The target is an AMP-binding enzyme C-terminal domain-containing protein from Bacteroidota: MLDRISGLADSLIVNLEKKDGSDIMPLFVVIEDKAIFESISETIKQKLKEECSPRHVPDEIINVAEIPYTLSGKKMEVPVKKALMGLDVSKHMNRDASRNPHAMDVFVELAGKI

The starting binder is an antibody Fv: VH: QVQLQHSGGGLEQPGGSLRISCAASGFTSSDHISSWVRQAPGKGLQWVSTIIGSVGQTHYADSVRGRFTVSRDTSKNMVYLQMNSLRVEDTALYYCVKYKMGKEFWGQGTLVTVSS VL: DIQMTQSPATLSVSPGETVTLSCRASQSGSIYLAWYRHKAGQAPMILVSGASTRASGAPARFSGSGYGTEFTLTITSLQSEDFAVYYCLQSKGLRSTFGQGTKVEVK

Modelled complex:
């Protein structure tokens, strides 16, 4: 669905369930040009609201440099979720587990901020 | 070894402009999170702004939105805060905060004084 | 914005005592909470993140707890460097709010 948005190179959505039972749903985006971040963010929100439902609209859209991938080419959704929750993900941050191990760094830094 | 060095503080008139900066050493990444936090005399800490991501996505406290602009030069590991339309209540010690590998690093701060 | 209210405003105690500081959020849900110690003339130091995780480099005498709207920082066996101002910080959606601070001073 998001693949058809011009200027959006990659994305990852996760659902974070907090200890109080509430959810937050950040969408991480890789874009090539700063000038289009605001317009892409608005397009994403509008498209999800119209084509899916208001509950699919992410709570935050956050720019990152890269999405982490496994060696087999799968997005590392579960490790990203764990990093955002403040859990140890160091076993996923090496070349034995990831094509791009440094891509996890920003998610470790984001723990406690979203 | 991580170090954060502040520059650019000083005295300004209300309505004036000032840019403060934070030079990072020991950082090599281009998309790490950076924040500004300030403390007015006799007051507590206040978060001011955050910049994140490869293209520099920004967030601001309501009290500075529209007046302050956070930016960075990732090739030089520099973070900037452009402060326009300064008010007396913007008088504070401004801290640069950076995050690396689950750790949080604070500079020693730079003083901005706004008085007529 | 979520407001953070700290209590007490000032706490007068002797070295070696155990103290508990409180922080209350104006609303619950999706709150990440950190605690900081701020000694005069120094940059603030993070002590606890995620309400209960002691930060790297923070002394073991600091522990945090709480959820919802009520959070506490406990300092066991208070040291001379612990006479300082303490702040809680809530974060949600890359926006943050500090409490007004609790001053811990020698009795």
């Amino acid at each position: 669905m998001l693949d058809r948005i011009s200027g959006l190179a990659d994305s990852l959505i996760v659902n974070l369930e907090k200890k109080d039972g509430s959810d937050i749903m950040p969408l991480f985006v890789v874009i090539e040009d700063k000038a289009i971040f605001e317009s892409i963010s608005e397009t994403i929100k509008q498209k999800l609201k119209e084509e899916c439902s208001p509950r699919h609209v992410p709570d935050e859209i956050i720019n990152v440099a890269e999405i982490p991938y496994t060696l087999s080419g799968k997005k590392m959704e579960v490790p990203v979720k764990k990093a955002l929750m403040g859990l140890d993900v160091s076993k996923h941050m090496n070349r034995d587990a990831s094509r791009n191990p440094h891509a996890m760094d920003v998610f470790v830094e984001l723990a406690g901020k979203i | 070894q991580v170090q954060l060095q502040h520059s650019g503080g000083g005295l300004e008139q209300p309505g004036g402009s000032l840019r403060i900066s934070c030079a990072a050493s020991g950082f090599t990444s281009s998309d790490h999170i950076s924040s500004w936090v300030r403390q007015a005399p006799g007051k507590g800490l206040q978060w001011v702004s955050t910049i994140i991501g490869s293209v520099g996505q920004t967030h601001y406290a309501d009290s500075v939105r529209g007046r302050f602009t956070v930016s960075r030069d990732t090739s030089k590991n520099m973070v900037y805060l452009q402060m326009n339309s300064l008010r007396v209540e913007d008088t504070a010690l401004y801290y640069c905060v950076k995050y690396k590998m689950g750790k949080e690093f604070w500079g020693q701060g730079t003083l901005v004084t706004v008085s007529s | 914005d979520i407001q953070m209210t700290q209590s007490p405003a000032t706490l007068s105690v002797s070295p070696g005592e155990t103290v508990t500081l409180s922080c209350r959020a104006s609303q619950s849900g999706s709150i990440y909470l950190a605690w900081y110690r701020h000694k005069a003339g120094q940059a603030p130091m993070i002590l606890v993140s995620g309400a209960s995780t002691r930060a790297s480099g923070a002394p073991a005498r600091f522990s945090g707890s709480g959820y919802g709207t009520e959070f506490t920082l406990t300092i066991t066996s208070l040291q001379s460097e612990d006479f300082a101002v303490y702040y809680c910080l809530q974060s949600k959606g890359l926006r943050s709010t500090f409490g007004q601070g609790t001053k811990v001073e020698v009795k």

The site spans the target's C-terminal helix and tail (D105 to I114), the strand around I62, and patches near K18 and F37. Antibody residues are marked heavy or light, unmarked residues are the target's, and numbering is sequential along each chain. All structures and binding changes are computed, not measured.

Round 1. Heavy Q57 rests against F37 and hydrogen-bonds to the I61 and N63 backbone, while heavy G53 and light G93 only graze the target. What do heavy G53T, heavy Q57Y and light G93K do?

Prediction: They are expected to weaken binding, so the starting design remains the parent sequence. The tyrosine and lysine reach E60, but heavy positions 54 and 57 both lose hydrogen bonds to N63, which may outweigh the additions.

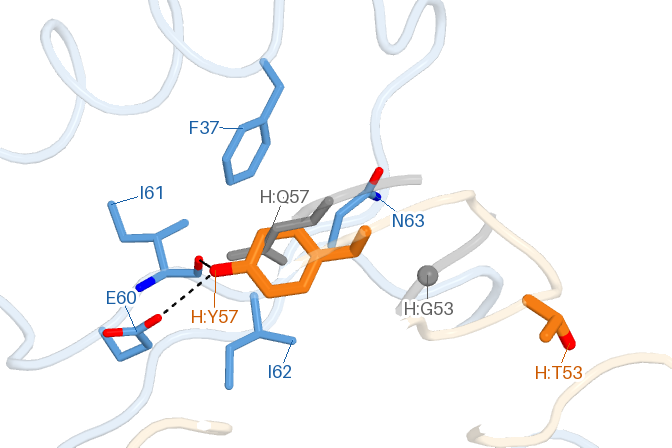
Heavy Q57Y and G53T near F37, E60 and N63, with old side chains gray, new ones orange and target residues blue. Only one of the repeated predictions is pictured each time, with dashes for its possible hydrogen bonds; the description keeps to bonds found in a majority of the models.

Round 2. Heavy I33 lies against E109, L110 and K113, its backbone bonding to E109, and heavy Q57 holds the strand. How do heavy I33W and Q57L fare?

Prediction: A large predicted loss, with no reliable placement of the antibody. Tryptophan may be too bulky beside the helix, and leucine's side chain cannot make glutamine's hydrogen bonds.

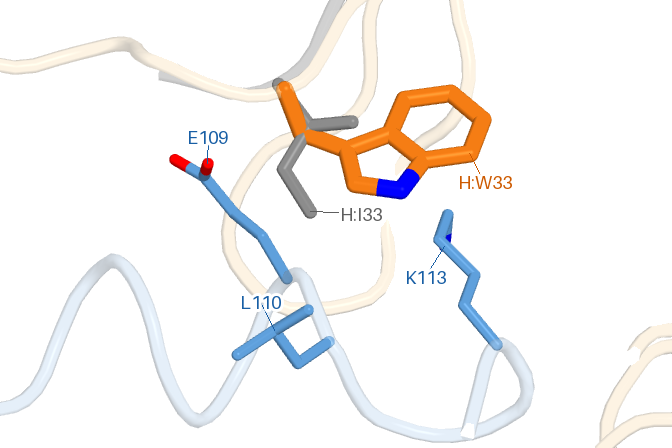
Heavy I33W, overlaid on the parent pose, near E109, L110 and K113.

Round 3. Light G29 skims D20 and S22, light S30 hydrogen-bonds to both and to K18, and light L94 contacts I62, I114 and the K113 backbone. What follows from light G29F, S30G and L94F?

Prediction: Binding is predicted to weaken sharply. The modelled complex is too uncertain to read, though losing the serine hydroxyl and fitting in two rings could each be costly.

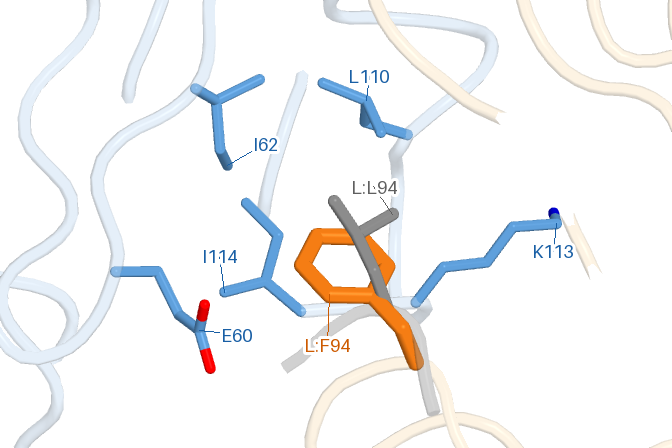
Light L94F near I62, L110, K113 and I114.

Round 4. Light Y32 leans on K18, G112 and I114; heavy M101 brushes the helix, and light G93 the tail. What about heavy M101D with light Y32F and G93Y?

Prediction: This is expected to be a much weaker binder, and its position is unresolved. One possible cause is repulsion between the new aspartate and D105 or E109.

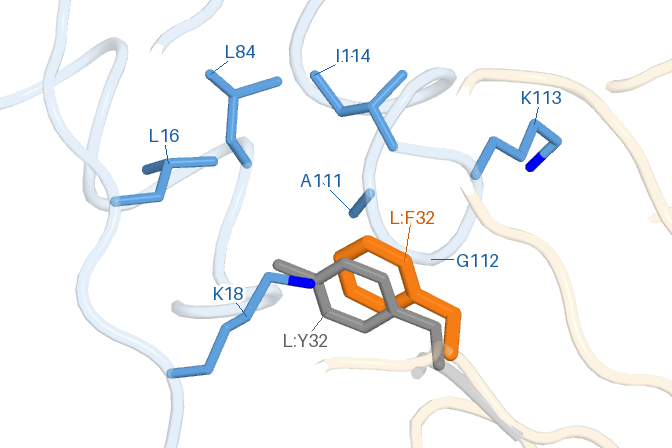
Light Y32F, overlaid on the parent pose, near K18, G112 and I114.

Round 5. Heavy D31 sits against A65, and heavy K100 just reaches E109. How does binding respond to heavy D31R and K100R?

Prediction: It is predicted to weaken. Heavy R31 loosens the A65 contact and heavy R100 still hardly meets E109, so the arginines apparently find no useful partner.

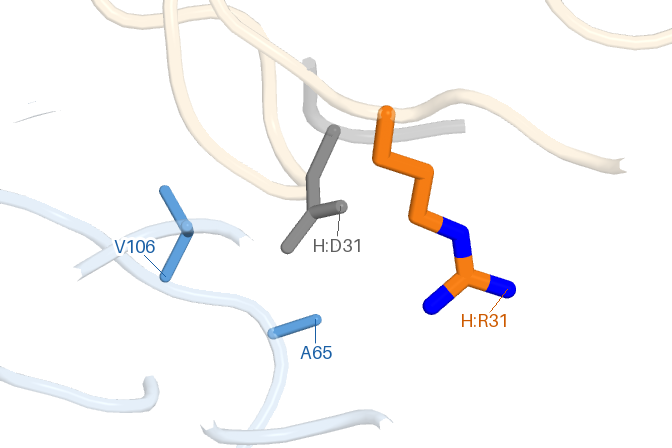
Heavy D31R near A65 and V106.

Round 6. Heavy I33 touches E109, L110 and K113, and light Y32 touches K18, G112 and I114. What happens with heavy I33V and light Y32Q?

Prediction: A predicted gain, and both substitutions enter the parent sequence. Valine keeps the backbone bond to E109 and the L110 contact. Glutamine gives up K18 but stays against G112 and I114, adding a hydrogen bond to the I114 backbone. A flexible amide plausibly suits the tail's polar backbone better than a ring does, although the valine may also contribute.

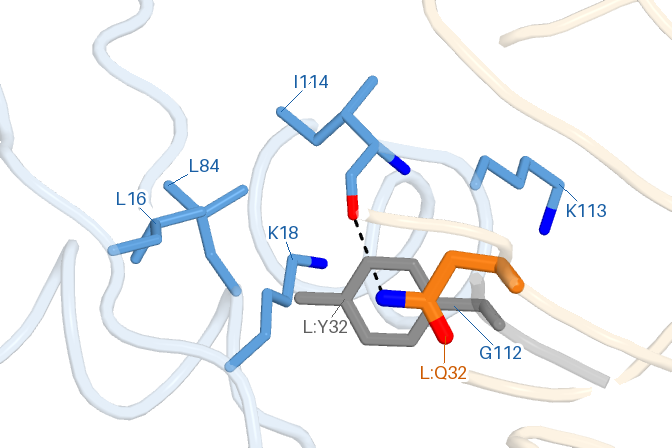
Light Y32Q near K18, G112 and I114.

Round 7. Heavy Y99 lies against E109 and K113, light L94 meets I62 and I114, and light G93 grazes E60 and K113. What comes of heavy Y99F with light G93R and L94F?

Prediction: The variant is expected to be a weaker binder. Arginine forms a salt bridge with E60 and both phenylalanines keep their predecessors' partners, but light Q32 loses its bond to I114 and heavy I52 leaves V106. Local additions may come at the expense of the fit elsewhere.

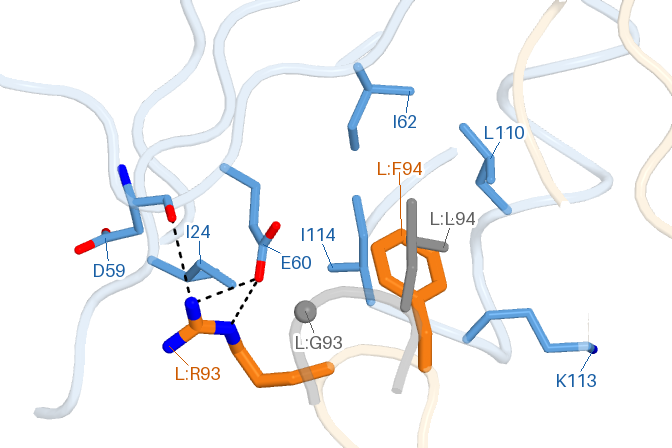
Light L94F and G93R near E60, I62 and K113.

Round 8. Light Q32 bonds to the I114 backbone, while heavy S30 and G102 are marginal neighbors of A65 and V108, respectively. How do heavy S30W, heavy G102L and light Q32D affect binding?

Prediction: They are predicted to weaken it greatly, leaving no dependable structure. Aspartate cannot donate a hydrogen bond as glutamine can, but the two bulkier side chains could also be responsible.

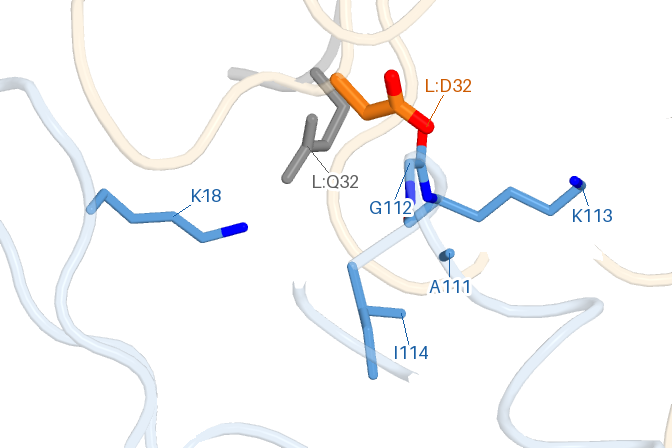
Light Q32D, overlaid on the parent pose, near G112 and I114.

Round 9. Heavy D31 now hydrogen-bonds to the A65 backbone, heavy Q57 bonds to I61 and N63, and light G29 skims D20 and S22. What do heavy D31N, heavy Q57E and light G29V bring?

Prediction: A steep predicted loss, without a trustworthy pose. Glutamate may be the problem, since it removes a hydrogen-bond donor and puts a charge against the strand's backbone.

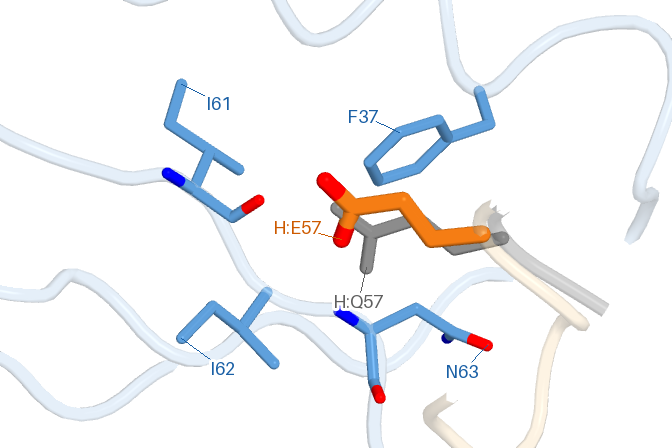
Heavy Q57E, overlaid on the parent pose, near F37, I61 and N63.

Round 10. Heavy V55 nestles among I31, D33, K34 and N63, heavy E104 has no lasting contact, and light Q32 holds the tail. What is the effect of heavy V55I, heavy E104Q and light Q32Y?

Prediction: Weaker binding is expected. Isoleucine trades I31 and D33 for F37, and the restored tyrosine touches only G112. Losing the I114 bond fits the idea that glutamine helps in round 6.

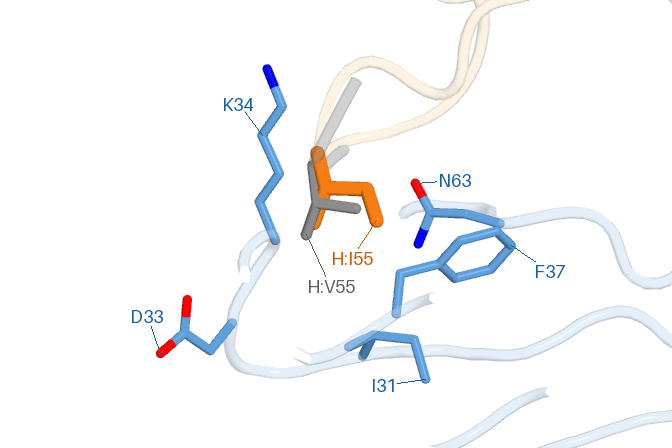
Heavy V55I near I31, K34, F37 and N63.

Round 11. Heavy Y99 and light S91 both contact K113, and the tyrosine also meets E109. How do heavy Y99A and light S91D compare with the parent sequence?

Prediction: They give a large predicted loss. Alanine no longer reaches K113, aspartate touches it without forming a salt bridge, and light S30 loses its bonds to S22. A nearby charge seems a poor replacement for a ring against the lysine.

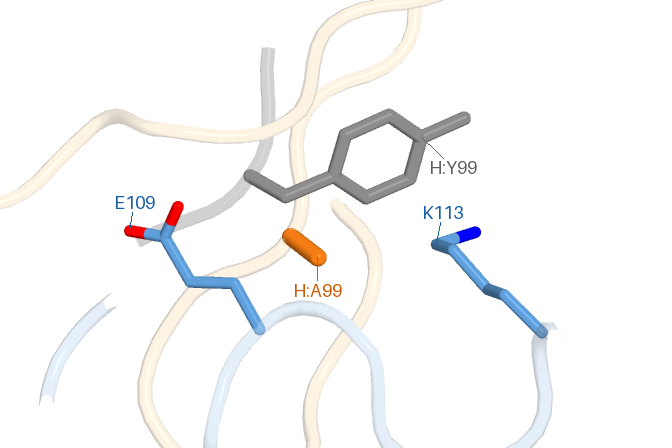
Heavy Y99A near E109 and K113.

Round 12. Heavy H32 hydrogen-bonds to E109, heavy G53 brushes N63 and V64, and light S30 bonds to D20 and S22. What results from heavy H32Y, heavy G53D and light S30R?

Prediction: Binding is predicted to be far weaker. Arginine finds L16, K18 and I24, but neither new heavy residue holds a contact. The backbone bonds from heavy V33 to E109 and heavy S54 to N63 also vanish, suggesting that the heavy chain loses its anchoring.

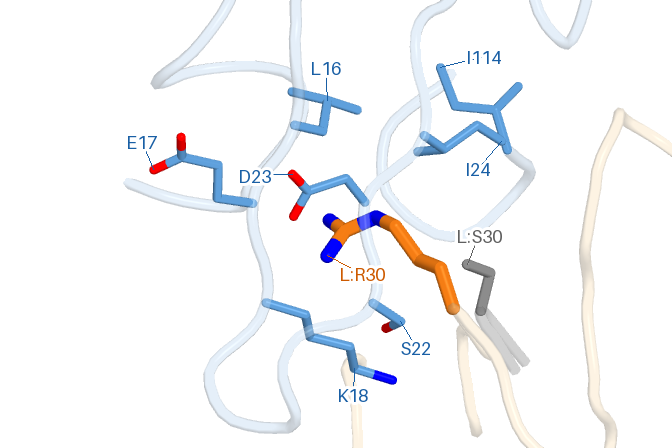
Light S30R near L16, K18 and I24.

Round 13. Heavy S30 only grazes A65, as heavy G102 does V108 and light G93 does E60 and K113. What do heavy S30G, heavy G102F and light G93W do?

Prediction: They are predicted to strengthen binding, and all three join the parent sequence. Tryptophan spreads across I24, P26, D59, E60, I62 and I114, and its backbone bonds to that of K113. Phenylalanine covers V108, neighboring heavy M101 settles against D105 and V108, and heavy G30 makes no stable contact. The rings probably bury surface that the glycines leave open, though this round cannot separate their contributions.

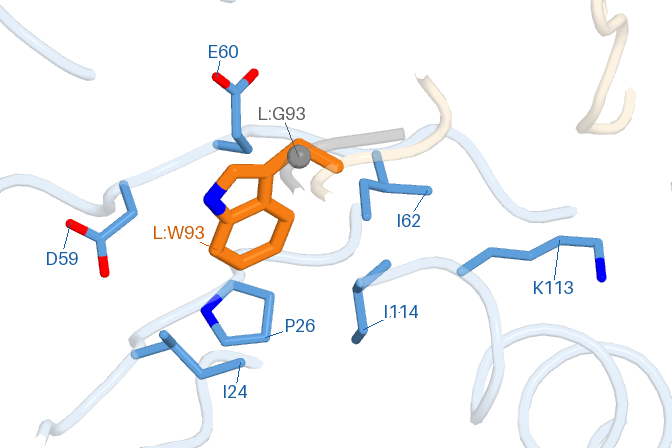
Light G93W near I24, P26, E60, I62 and I114.

Round 14. Light W93 spans the patch between I24 and I62, and light G29 just reaches D20. How do light G29D and W93K fare?

Prediction: A predicted loss. Aspartate remains at the fringe, and lysine makes only glancing contacts despite the nearby D59 and E60. This patch appears to favor broad packing over complementary charge.

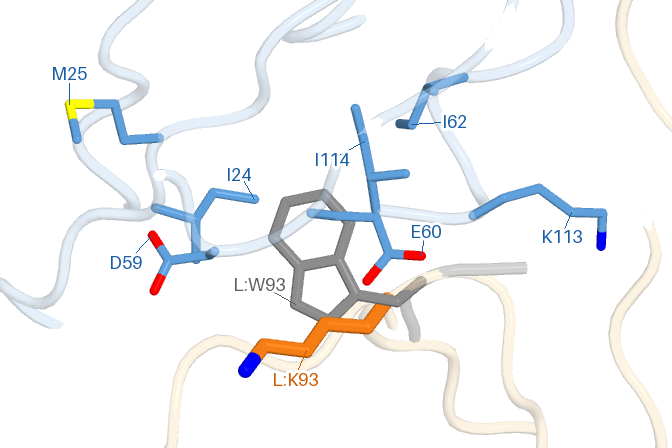
Light W93K near I24, D59, E60 and I62.

Round 15. Heavy V33 bonds to E109 and touches K113, heavy M101 meets M93, D105 and V108, and light W93 covers its patch. What follows from heavy V33A, heavy M101G and light W93G?

Prediction: The result is expected to be a much weaker binder. Alanine retains the backbone bond, but side-chain packing all but disappears at the three positions, which likely explains the drop.

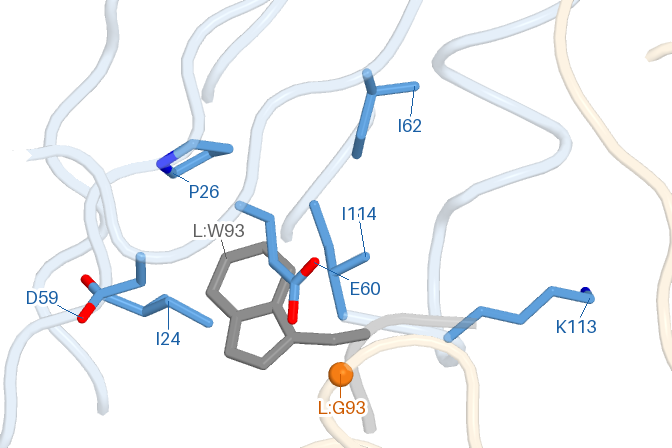
Light W93G near I24, P26, E60 and I62.

Round 16. Light Q32 now bonds to the A111 and I114 backbone, while light S30 hovers by the D20 loop and light K92 by K113. What about light S30D, Q32Y and K92N?

Prediction: They are predicted to weaken binding severely. Aspartate engages K18 and K19 and asparagine stays peripheral, but tyrosine makes neither of glutamine's bonds, and heavy M101 leaves D105 and V108. A looser hold on the helix and tail is a plausible cause.

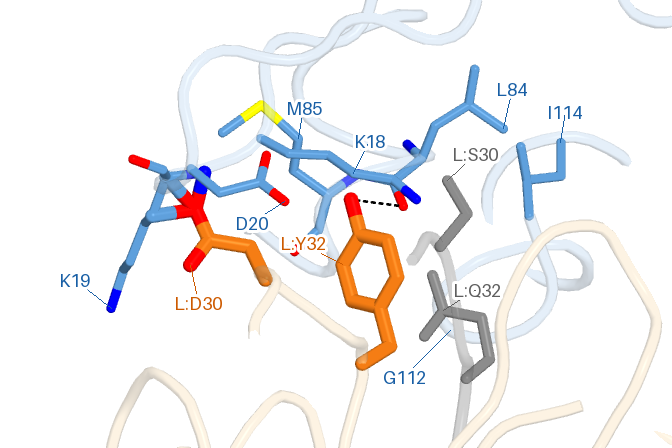
Light Q32Y and S30D near K18, K19, G112 and I114.

Round 17. Heavy S54 bonds to N63 through both backbone and hydroxyl, heavy K100 skims E109, and heavy F102 rests on V108. What happens with heavy S54M, K100F and F102L?

Prediction: A weaker binder is expected. The new phenylalanine adds little and leucine still meets V108. The cost may lie in the missing hydroxyl bond to N63 and in heavy M101 losing its packing.

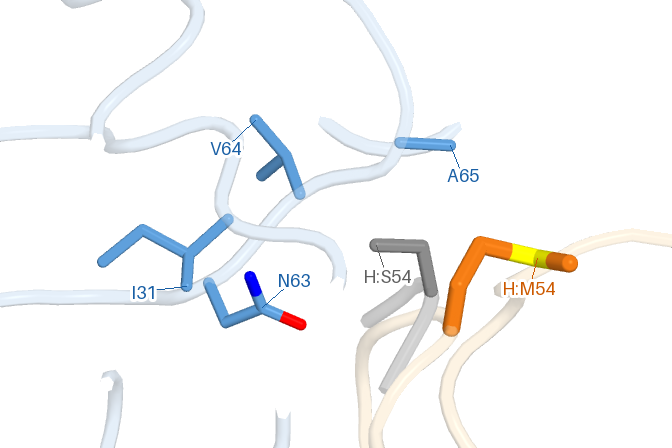
Heavy S54M near N63 and A65.

Round 18. Heavy S54 holds N63 and A65, heavy Y99 meets E109 and K113, and light W93 bridges strand and tail. What do heavy S54I, heavy Y99E and light W93M bring?

Prediction: A large predicted loss. The antibody shifts, carrying heavy I54 to the helix and breaking the bond from heavy V55 to N63. Methionine covers only part of tryptophan's patch, and the glutamate may be repelled by E109.

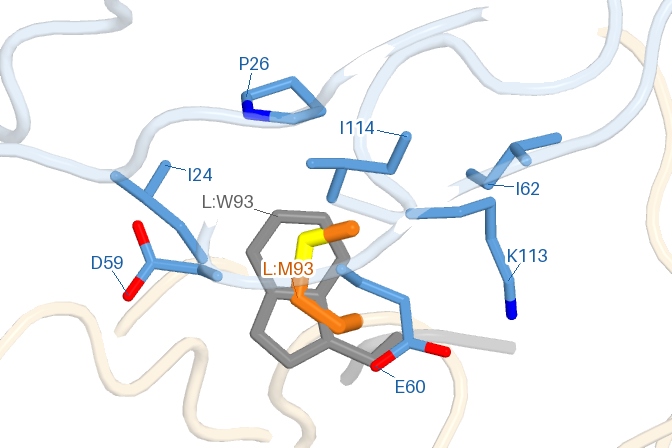
Light W93M near I24, E60 and I114.

The best design is that of round 13, carrying heavy S30G, I33V and G102F with light Y32Q and G93W: VH: QVQLQHSGGGLEQPGGSLRISCAASGFTSGDHVSSWVRQAPGKGLQWVSTIIGSVGQTHYADSVRGRFTVSRDTSKNMVYLQMNSLRVEDTALYYCVKYKMFKEFWGQGTLVTVSS VL: DIQMTQSPATLSVSPGETVTLSCRASQSGSIQLAWYRHKAGQAPMILVSGASTRASGAPARFSGSGYGTEFTLTITSLQSEDFAVYYCLQSKWLRSTFGQGTKVEVK

It is expected to be a stronger binder than the start, and its interface is modelled with confidence.

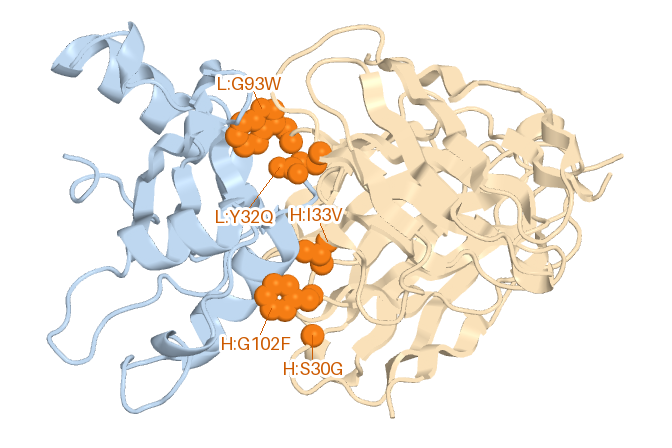
The final complex, with the target pale blue, the antibody pale orange and the substituted side chains as orange spheres.

Because substitutions always come in groups here, preferences at single positions are inferences. The predictions favor neutral hydrogen-bonding side chains along the strand and tail: serine at heavy 54 for N63, glutamine at heavy 57 for the I61 and N63 backbone, and glutamine at light 32 for the A111 and I114 backbone. They also favor keeping heavy H32 on E109, with compact valines at heavy 33 and 55.

For packing, they favor tryptophan at light 93 over I24, P26 and I62, leucine beside it at light 94, tyrosine at heavy 99 against K113, and heavy M101 and F102 over V108. They argue against trimming these side chains, enlarging the compact ones, or introducing charges in place of hydrogen bonds and packing, even where an opposite charge lies close by.